Researcher: The target is a transglycosylase from Bacilli.

Target sequence: MGTEHQTCMCDECGTMLLVKGCSKVRKHDDGIREHYIKCPRCRTEYTSYYTNADIRRMQQKVKKLFALRATMKKETAFDLYTKKLKEAQKKLEAAMLQLKEEMSTPHPKISEG

Starting minibinder: MNHLFFLAFWFIELLESLGFSLLSSSFRRDEEDGEETMVFYFRNEKGRRVRLVATKSRSGRESVDMEFLD

Predicted structure:
Amino acid sequence: MGTEHQTCMCDECGTMLLVKGCSKVRKHDDGIREHYIKCPRCRTEYTSYYTNADIRRMQQKVKKLFALRATMKKETAFDLYTKKLKEAQKKLEAAMLQLKEEMSTPHPKISEG
Amino acid sequence: MNHLFFLAFWFIELLESLGFSLLSSSFRRDEEDGEETMVFYFRNEKGRRVRLVATKSRSGRESVDMEFLD
Repeated sequence: MGTEHQTCMCDECGTMLLVKGCSKVRKHDDGIREHYIKCPRCRTEYTSYYTNADIRRMQQKVKKLFALRATMKKETAFDLYTKKLKEAQKKLEAAMLQLKEEMSTPHPKISEG
Repeated sequence: MNHLFFLAFWFIELLESLGFSLLSSSFRRDEEDGEETMVFYFRNEKGRRVRLVATKSRSGRESVDMEFLD
């Protein structure tokens, strides 16, 4: 019956946060969206993940497969949907990790000289 | 805490968007290799249960696995 919500502590001020209530999105260039958590007390921001158009398409595929699987009973097609869902999840995960790394490692810039 | 598994946040949002509610979560850290694991249990109104396992290595590499329990 009881529902537990994900919580975390703000590293800067120690306030306990309900992650869902502190989640925000902002847009970057080239269709990239940044999802982050903003502490309501000290306003520090913590980047969670980034998406681009390709990743959002993968997210829709995972959502469709997951929604279909969620309504299934254990039947003969069950194993095929489980496999397809796992493959889609892993592909999405790899793409998200790659984009986050790219966004965290900006291209070197040579100072104007 | 606070054991943030950033990659998992989208998967949590997905589950919630499909009517799943978080029932519980737990955290552990492997003493030998430092790998951190957070396990989340969700359930929807029809009683379908899902386990979401998020891991983070000592170097910070994350992974996520969703598994239907029924």

Modeller: All structures and binding outcomes here are predictions, with no measurements behind them.

Researcher: What does the binder swap S25N do? The serine, on strand 1, grazes target E4.

Modeller: Predicted affinity is about unchanged, so the starting design remains the parent, the best design so far. The asparagine finds no steady partner, and binder M66 loses its backbone hydrogen bond to target K86.

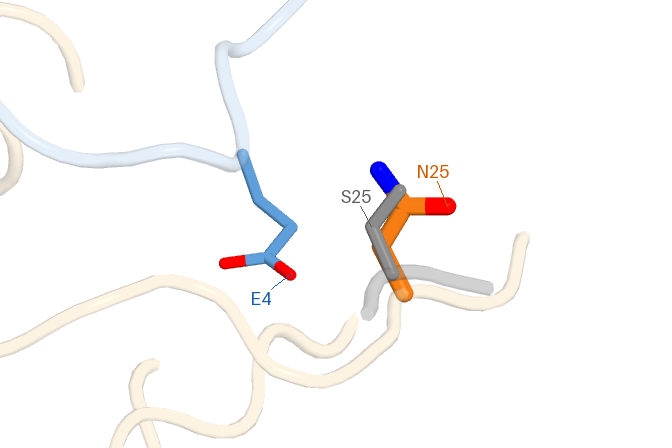
Binder S25N beside target E4, with the old side chain gray, the new one orange and target residues blue. These views use one predicted model apiece and draw its polar contacts as dashes; the text counts only contacts that most of the models share.

Researcher: And S24I? That serine also brushes target E4.

Modeller: It is predicted to be harmless, but is not kept. Isoleucine makes no lasting target contact, so its added hydrophobic surface probably goes unused.

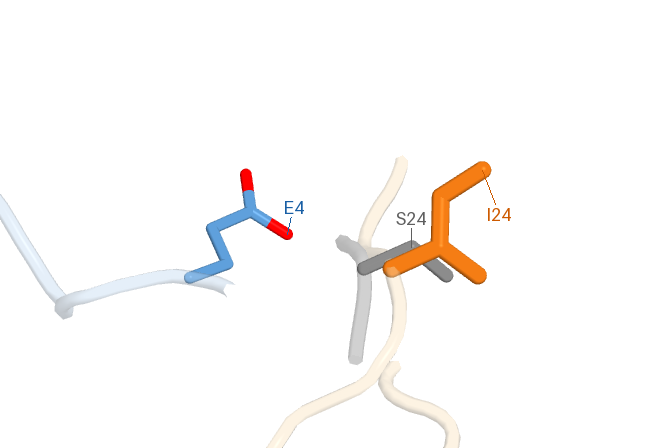
Binder S24I beside target E4.

Researcher: On strand 4, binder D65 forms a salt bridge with target K86. What about D65G?

Modeller: The mutant ties with the parent, which stays. Glycine only skims target Q89, and both the bridge and binder M66's backbone bond to target K86 disappear, suggesting they add little.

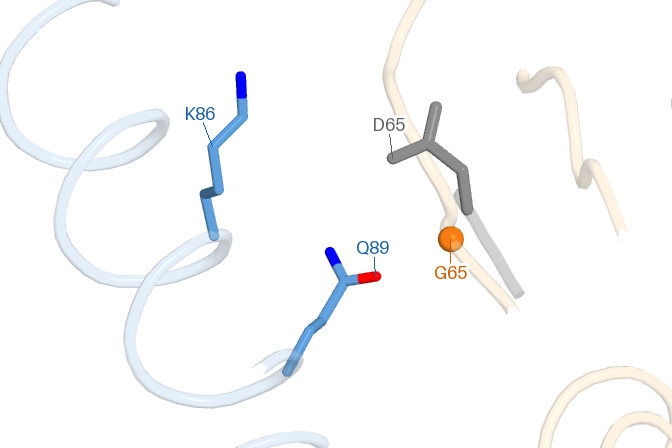
Binder D65G with target K86 and Q89.

Researcher: How does S17Y fare? This helix serine just reaches target K63.

Modeller: Predicted binding holds level, and serine stays. The ring lies against target K63, while binder R48 loses its hydrogen bond to the backbone of target A70, perhaps an even trade.

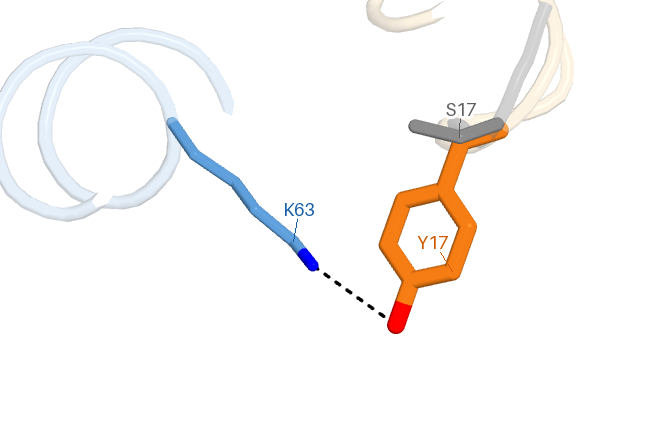
Binder S17Y beside target K63.

Researcher: And N2H, in the loop where asparagine rests against target C8?

Modeller: No real change in affinity is expected, so it is set aside. Histidine reaches target M9 as well as C8, apparently too modest an addition to matter.

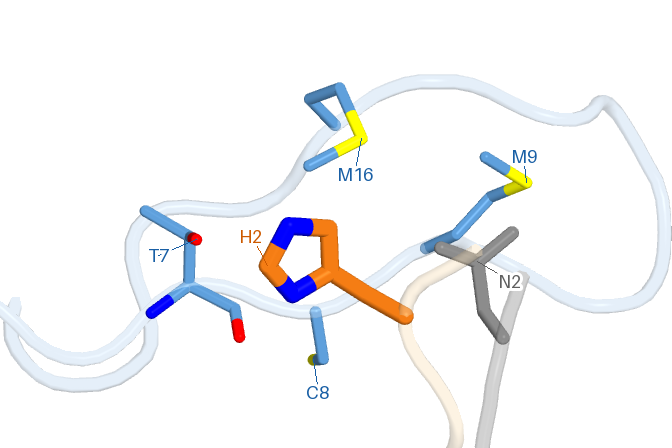
Binder N2H with target T7, C8, M9 and M16.

Researcher: In the binder's helix, L18 sits against target F66 and A67. What does L18H do?

Modeller: This mutant is predicted to bind more tightly and becomes the parent. Histidine keeps those neighbours. Binder W10 gains contact with target K63 and binder E16 hydrogen-bonds to target H5, while binder V50 leaves target F66. A polar side chain may suit this spot near the charged K63, though the gain could also come from those shifts elsewhere.

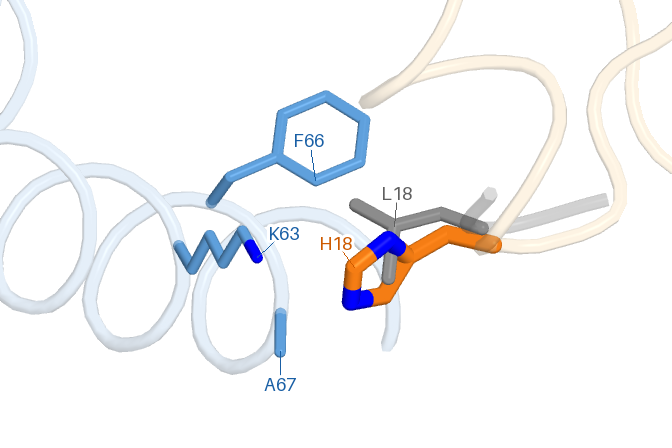
Binder L18H with target K63, F66 and A67.

Researcher: What about F6P? The phenylalanine, early in the helix, contacts target I37, Y46, T47 and S48.

Modeller: Predicted affinity rises, and the parent now carries both L18H and F6P. Proline touches only target S48, but binder M1 settles against target C8 and Y46 and makes a backbone hydrogen bond to target D11. Proline often fits the start of a helix, and removing the bulky ring may let the binder's N-terminus approach.

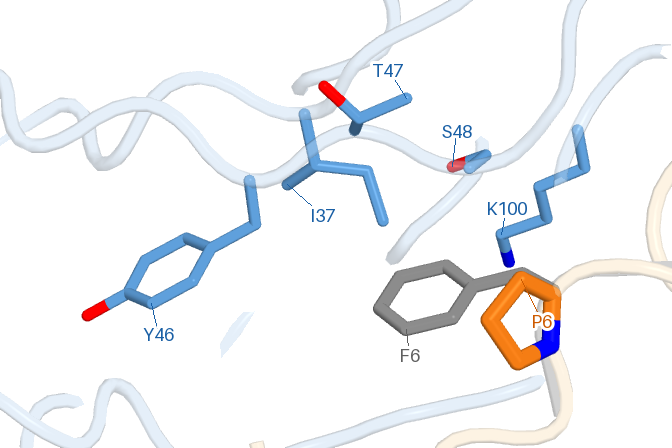
Binder F6P with target I37, Y46, T47, S48 and K100.

Researcher: Binder L22, on strand 1, leans on target E4. What happens with L22H?

Modeller: It is level by the score, so leucine stays. Histidine meets the same glutamate, suggesting either side chain serves. Binder R48 gains contact with target A70, while binder M1 leaves target C8.

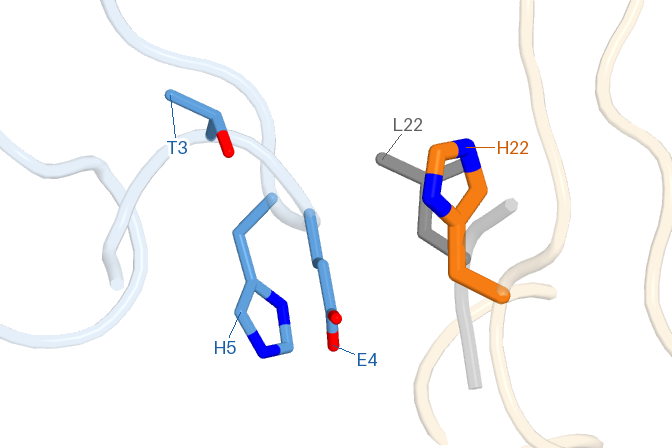
Binder L22H with target T3, E4 and H5.

Researcher: And F9M, where the helix phenylalanine touches target V19?

Modeller: The swap is predicted to be harmless and is not adopted. Methionine lies against target I37 and S48 instead, possibly offsetting binder M1's lost contacts with target C8 and Y46.

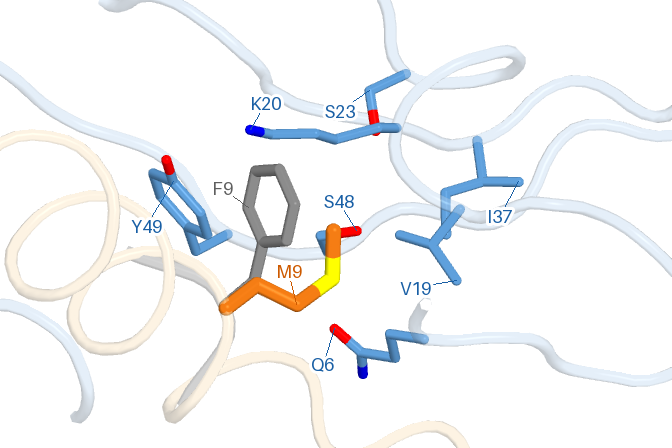
Binder F9M with nearby target residues including V19, I37 and S48.

Researcher: Binder L23, on strand 1, has no consistent target partner. What does L23Q do?

Modeller: Predicted affinity hardly moves, and the parent stands. Glutamine finds no partner either, which probably explains it. A backbone hydrogen bond appears between binder D70 and target R69, without evident benefit.

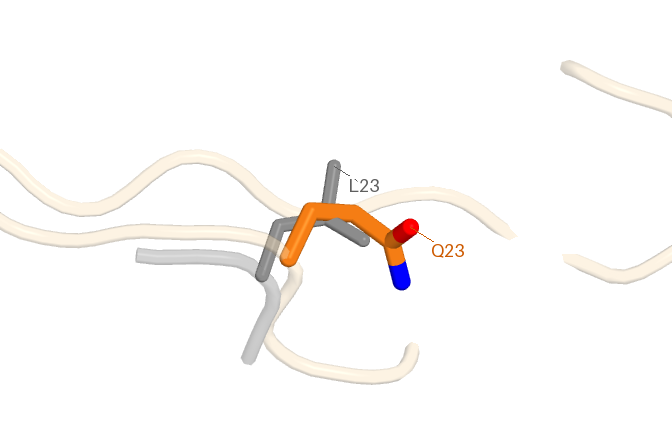
Binder L23Q, with no target residue near enough to draw.

Researcher: What about P6Y, at the helix proline that touches target S48?

Modeller: The mutant is predicted to bind more weakly, so proline stays. Yet tyrosine contacts target S48, Y49, M96 and K100 and hydrogen-bonds to the backbone of target Y50, while binder V64 loses its packing against target E93. Both aromatics trail proline here, so backbone shape or compactness may matter more than added contacts.

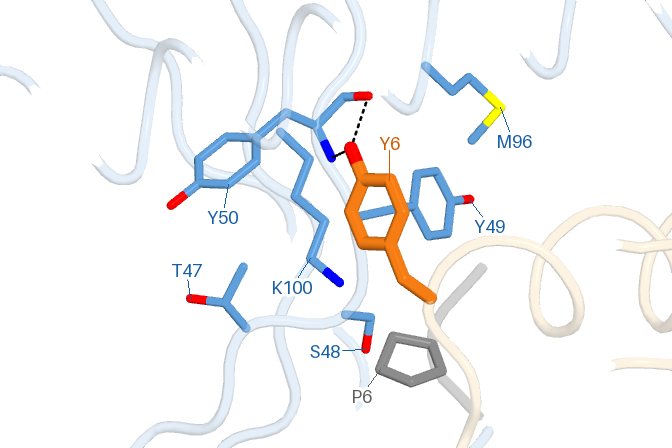
Binder P6Y with target S48, Y49, Y50, M96 and K100.

Researcher: In the loop after the helix, binder F20 lies against target F66 and A70. How does F20E fare?

Modeller: Predicted affinity falls sharply, and the swap is dropped. Glutamate still meets target F66 but not A70. Hydrogen bonds from binder R48 to target A70 and binder M66 to target Q89 vanish, as does binder V64's packing against target E93. Pressing a charge onto this hydrophobic patch is probably costly, because it must shed water.

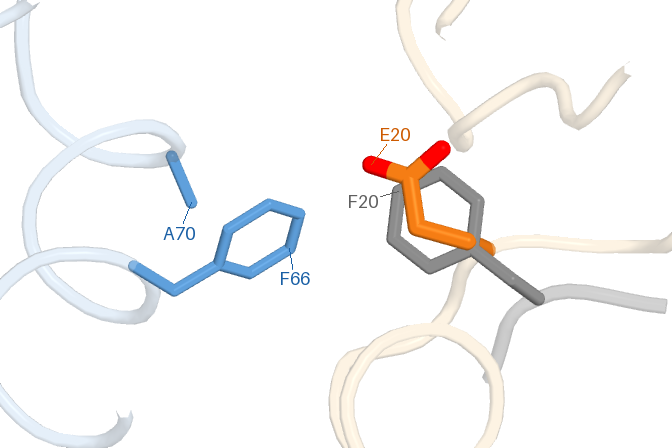
Binder F20E with target F66 and A70.

Researcher: And H18N? In the parent, that helix histidine contacts target K63, F66 and A67.

Modeller: The two are comparable by the score, and histidine is retained. Asparagine touches only target F66, which binder V50 also regains. This suggests that polarity, more than the ring, underlies histidine's advantage over leucine.

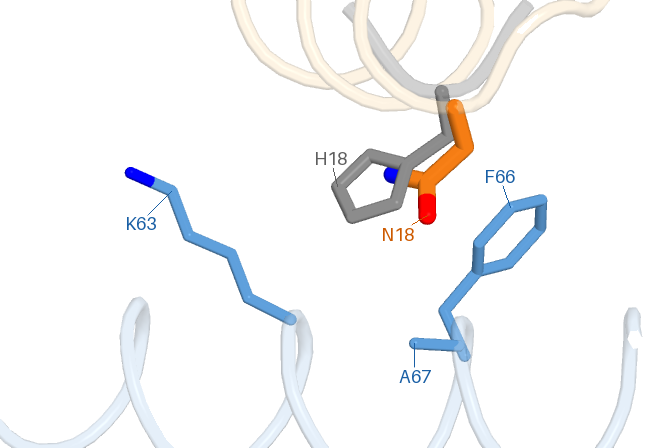
Binder H18N with target K63, F66 and A67.

Researcher: Returning to binder F9, against target V19, what does F9Q do?

Modeller: Expected affinity is much the same, so phenylalanine remains. Glutamine hydrogen-bonds to target S48, while binder L4 loses target C8. The site seems to offer both polar and hydrophobic partners.

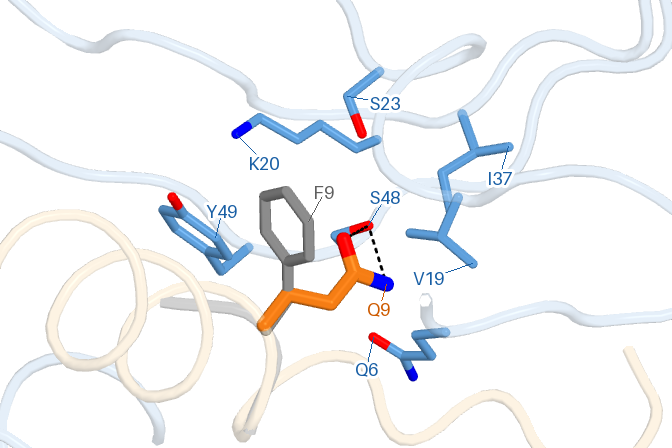
Binder F9Q with nearby target residues including V19 and S48.

Researcher: What about F40Y, on strand 2, where the ring grazes target Q6?

Modeller: It is predicted to be neutral and is not kept. Tyrosine has no stable target contact, so the position looks peripheral. Binder L7 loses target E93 at no apparent cost.

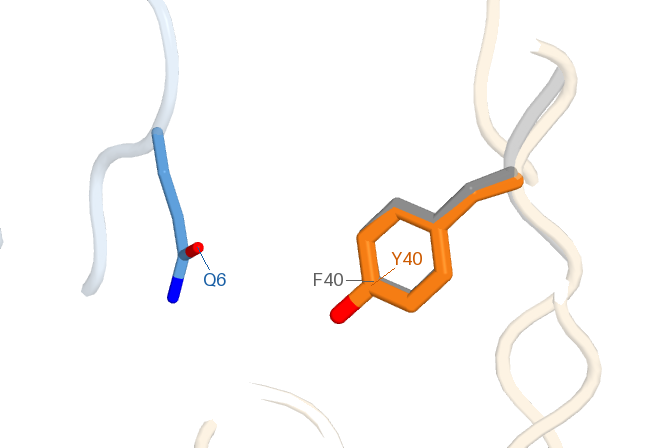
Binder F40Y beside target Q6.

Researcher: And S63A? This strand 4 serine lightly touches target E93.

Modeller: Predicted binding is similar, leaving the parent in place. Alanine brushes the same residue, so the hydroxyl appears dispensable.

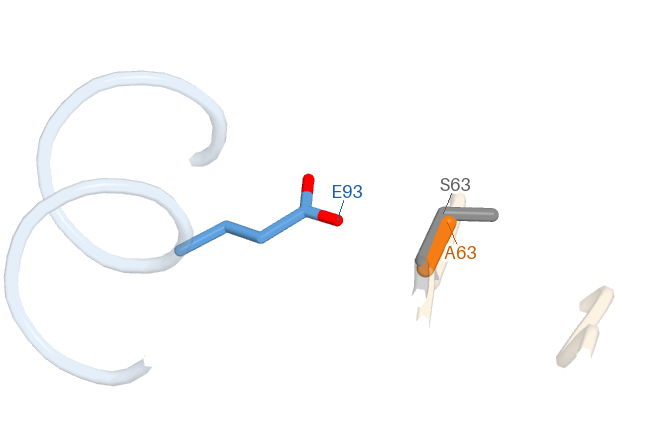
Binder S63A beside target E93.

Researcher: On the same strand, binder E62 forms a salt bridge with target K100. What does E62K do?

Modeller: It is expected to reduce affinity greatly, so glutamate stays. The new lysine sits near target K100, probably turning attraction into repulsion. Binder L7 and V64 lose their packing against target E93 and binder L4 leaves target C8, although binder F5 gains target Q6.

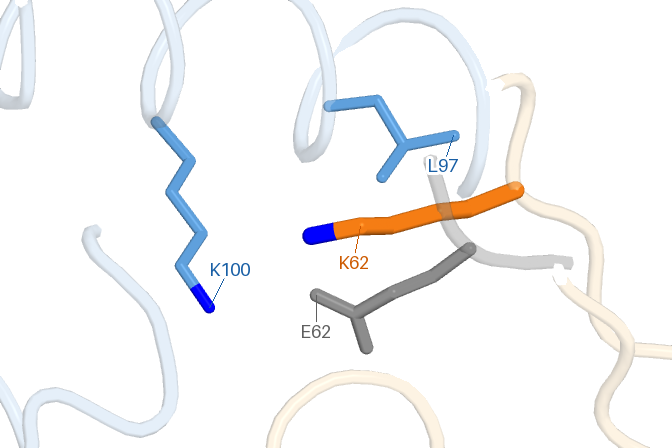
Binder E62K with target L97 and K100.

Researcher: Which design is best overall?

Modeller: The one carrying L18H and F6P. It is predicted to bind more tightly than the start, and its interface is modelled with confidence.

Final sequence: MNHLFPLAFWFIELLESHGFSLLSSSFRRDEEDGEETMVFYFRNEKGRRVRLVATKSRSGRESVDMEFLD

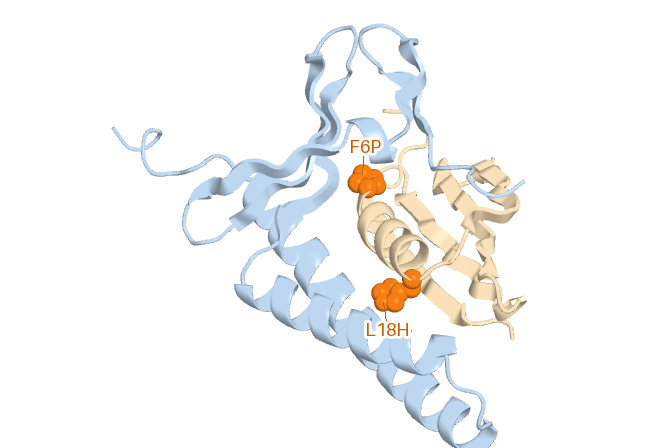
The final complex, with the target pale blue, the binder pale orange and the side chains from F6P and L18H as orange spheres.

Researcher: What does this target want from a binder?

Modeller: The predictions favor hydrophobic cover around target F66, supplied by binder L14, L15, F20, M66 and F68. Binder W10 sits among target Y49, Q59, V62 and L92, and binder L7 meets target E93, M96 and L97. Of these binder positions, only 20 is probed by a swap, so the others' importance is inferred from contacts. The same caution applies to binder E16's salt bridge with target K20 and binder R48's hydrogen bonds to the target backbone.

On the binder, they also favor proline over an aromatic at position 6, a polar residue such as histidine or asparagine at 18, and glutamate at 62 facing target K100. Position 9 accepts phenylalanine, methionine or glutamine, and the salt bridge from 65 appears optional. They weigh most heavily against an acidic side chain at 20 and a positive charge at 62.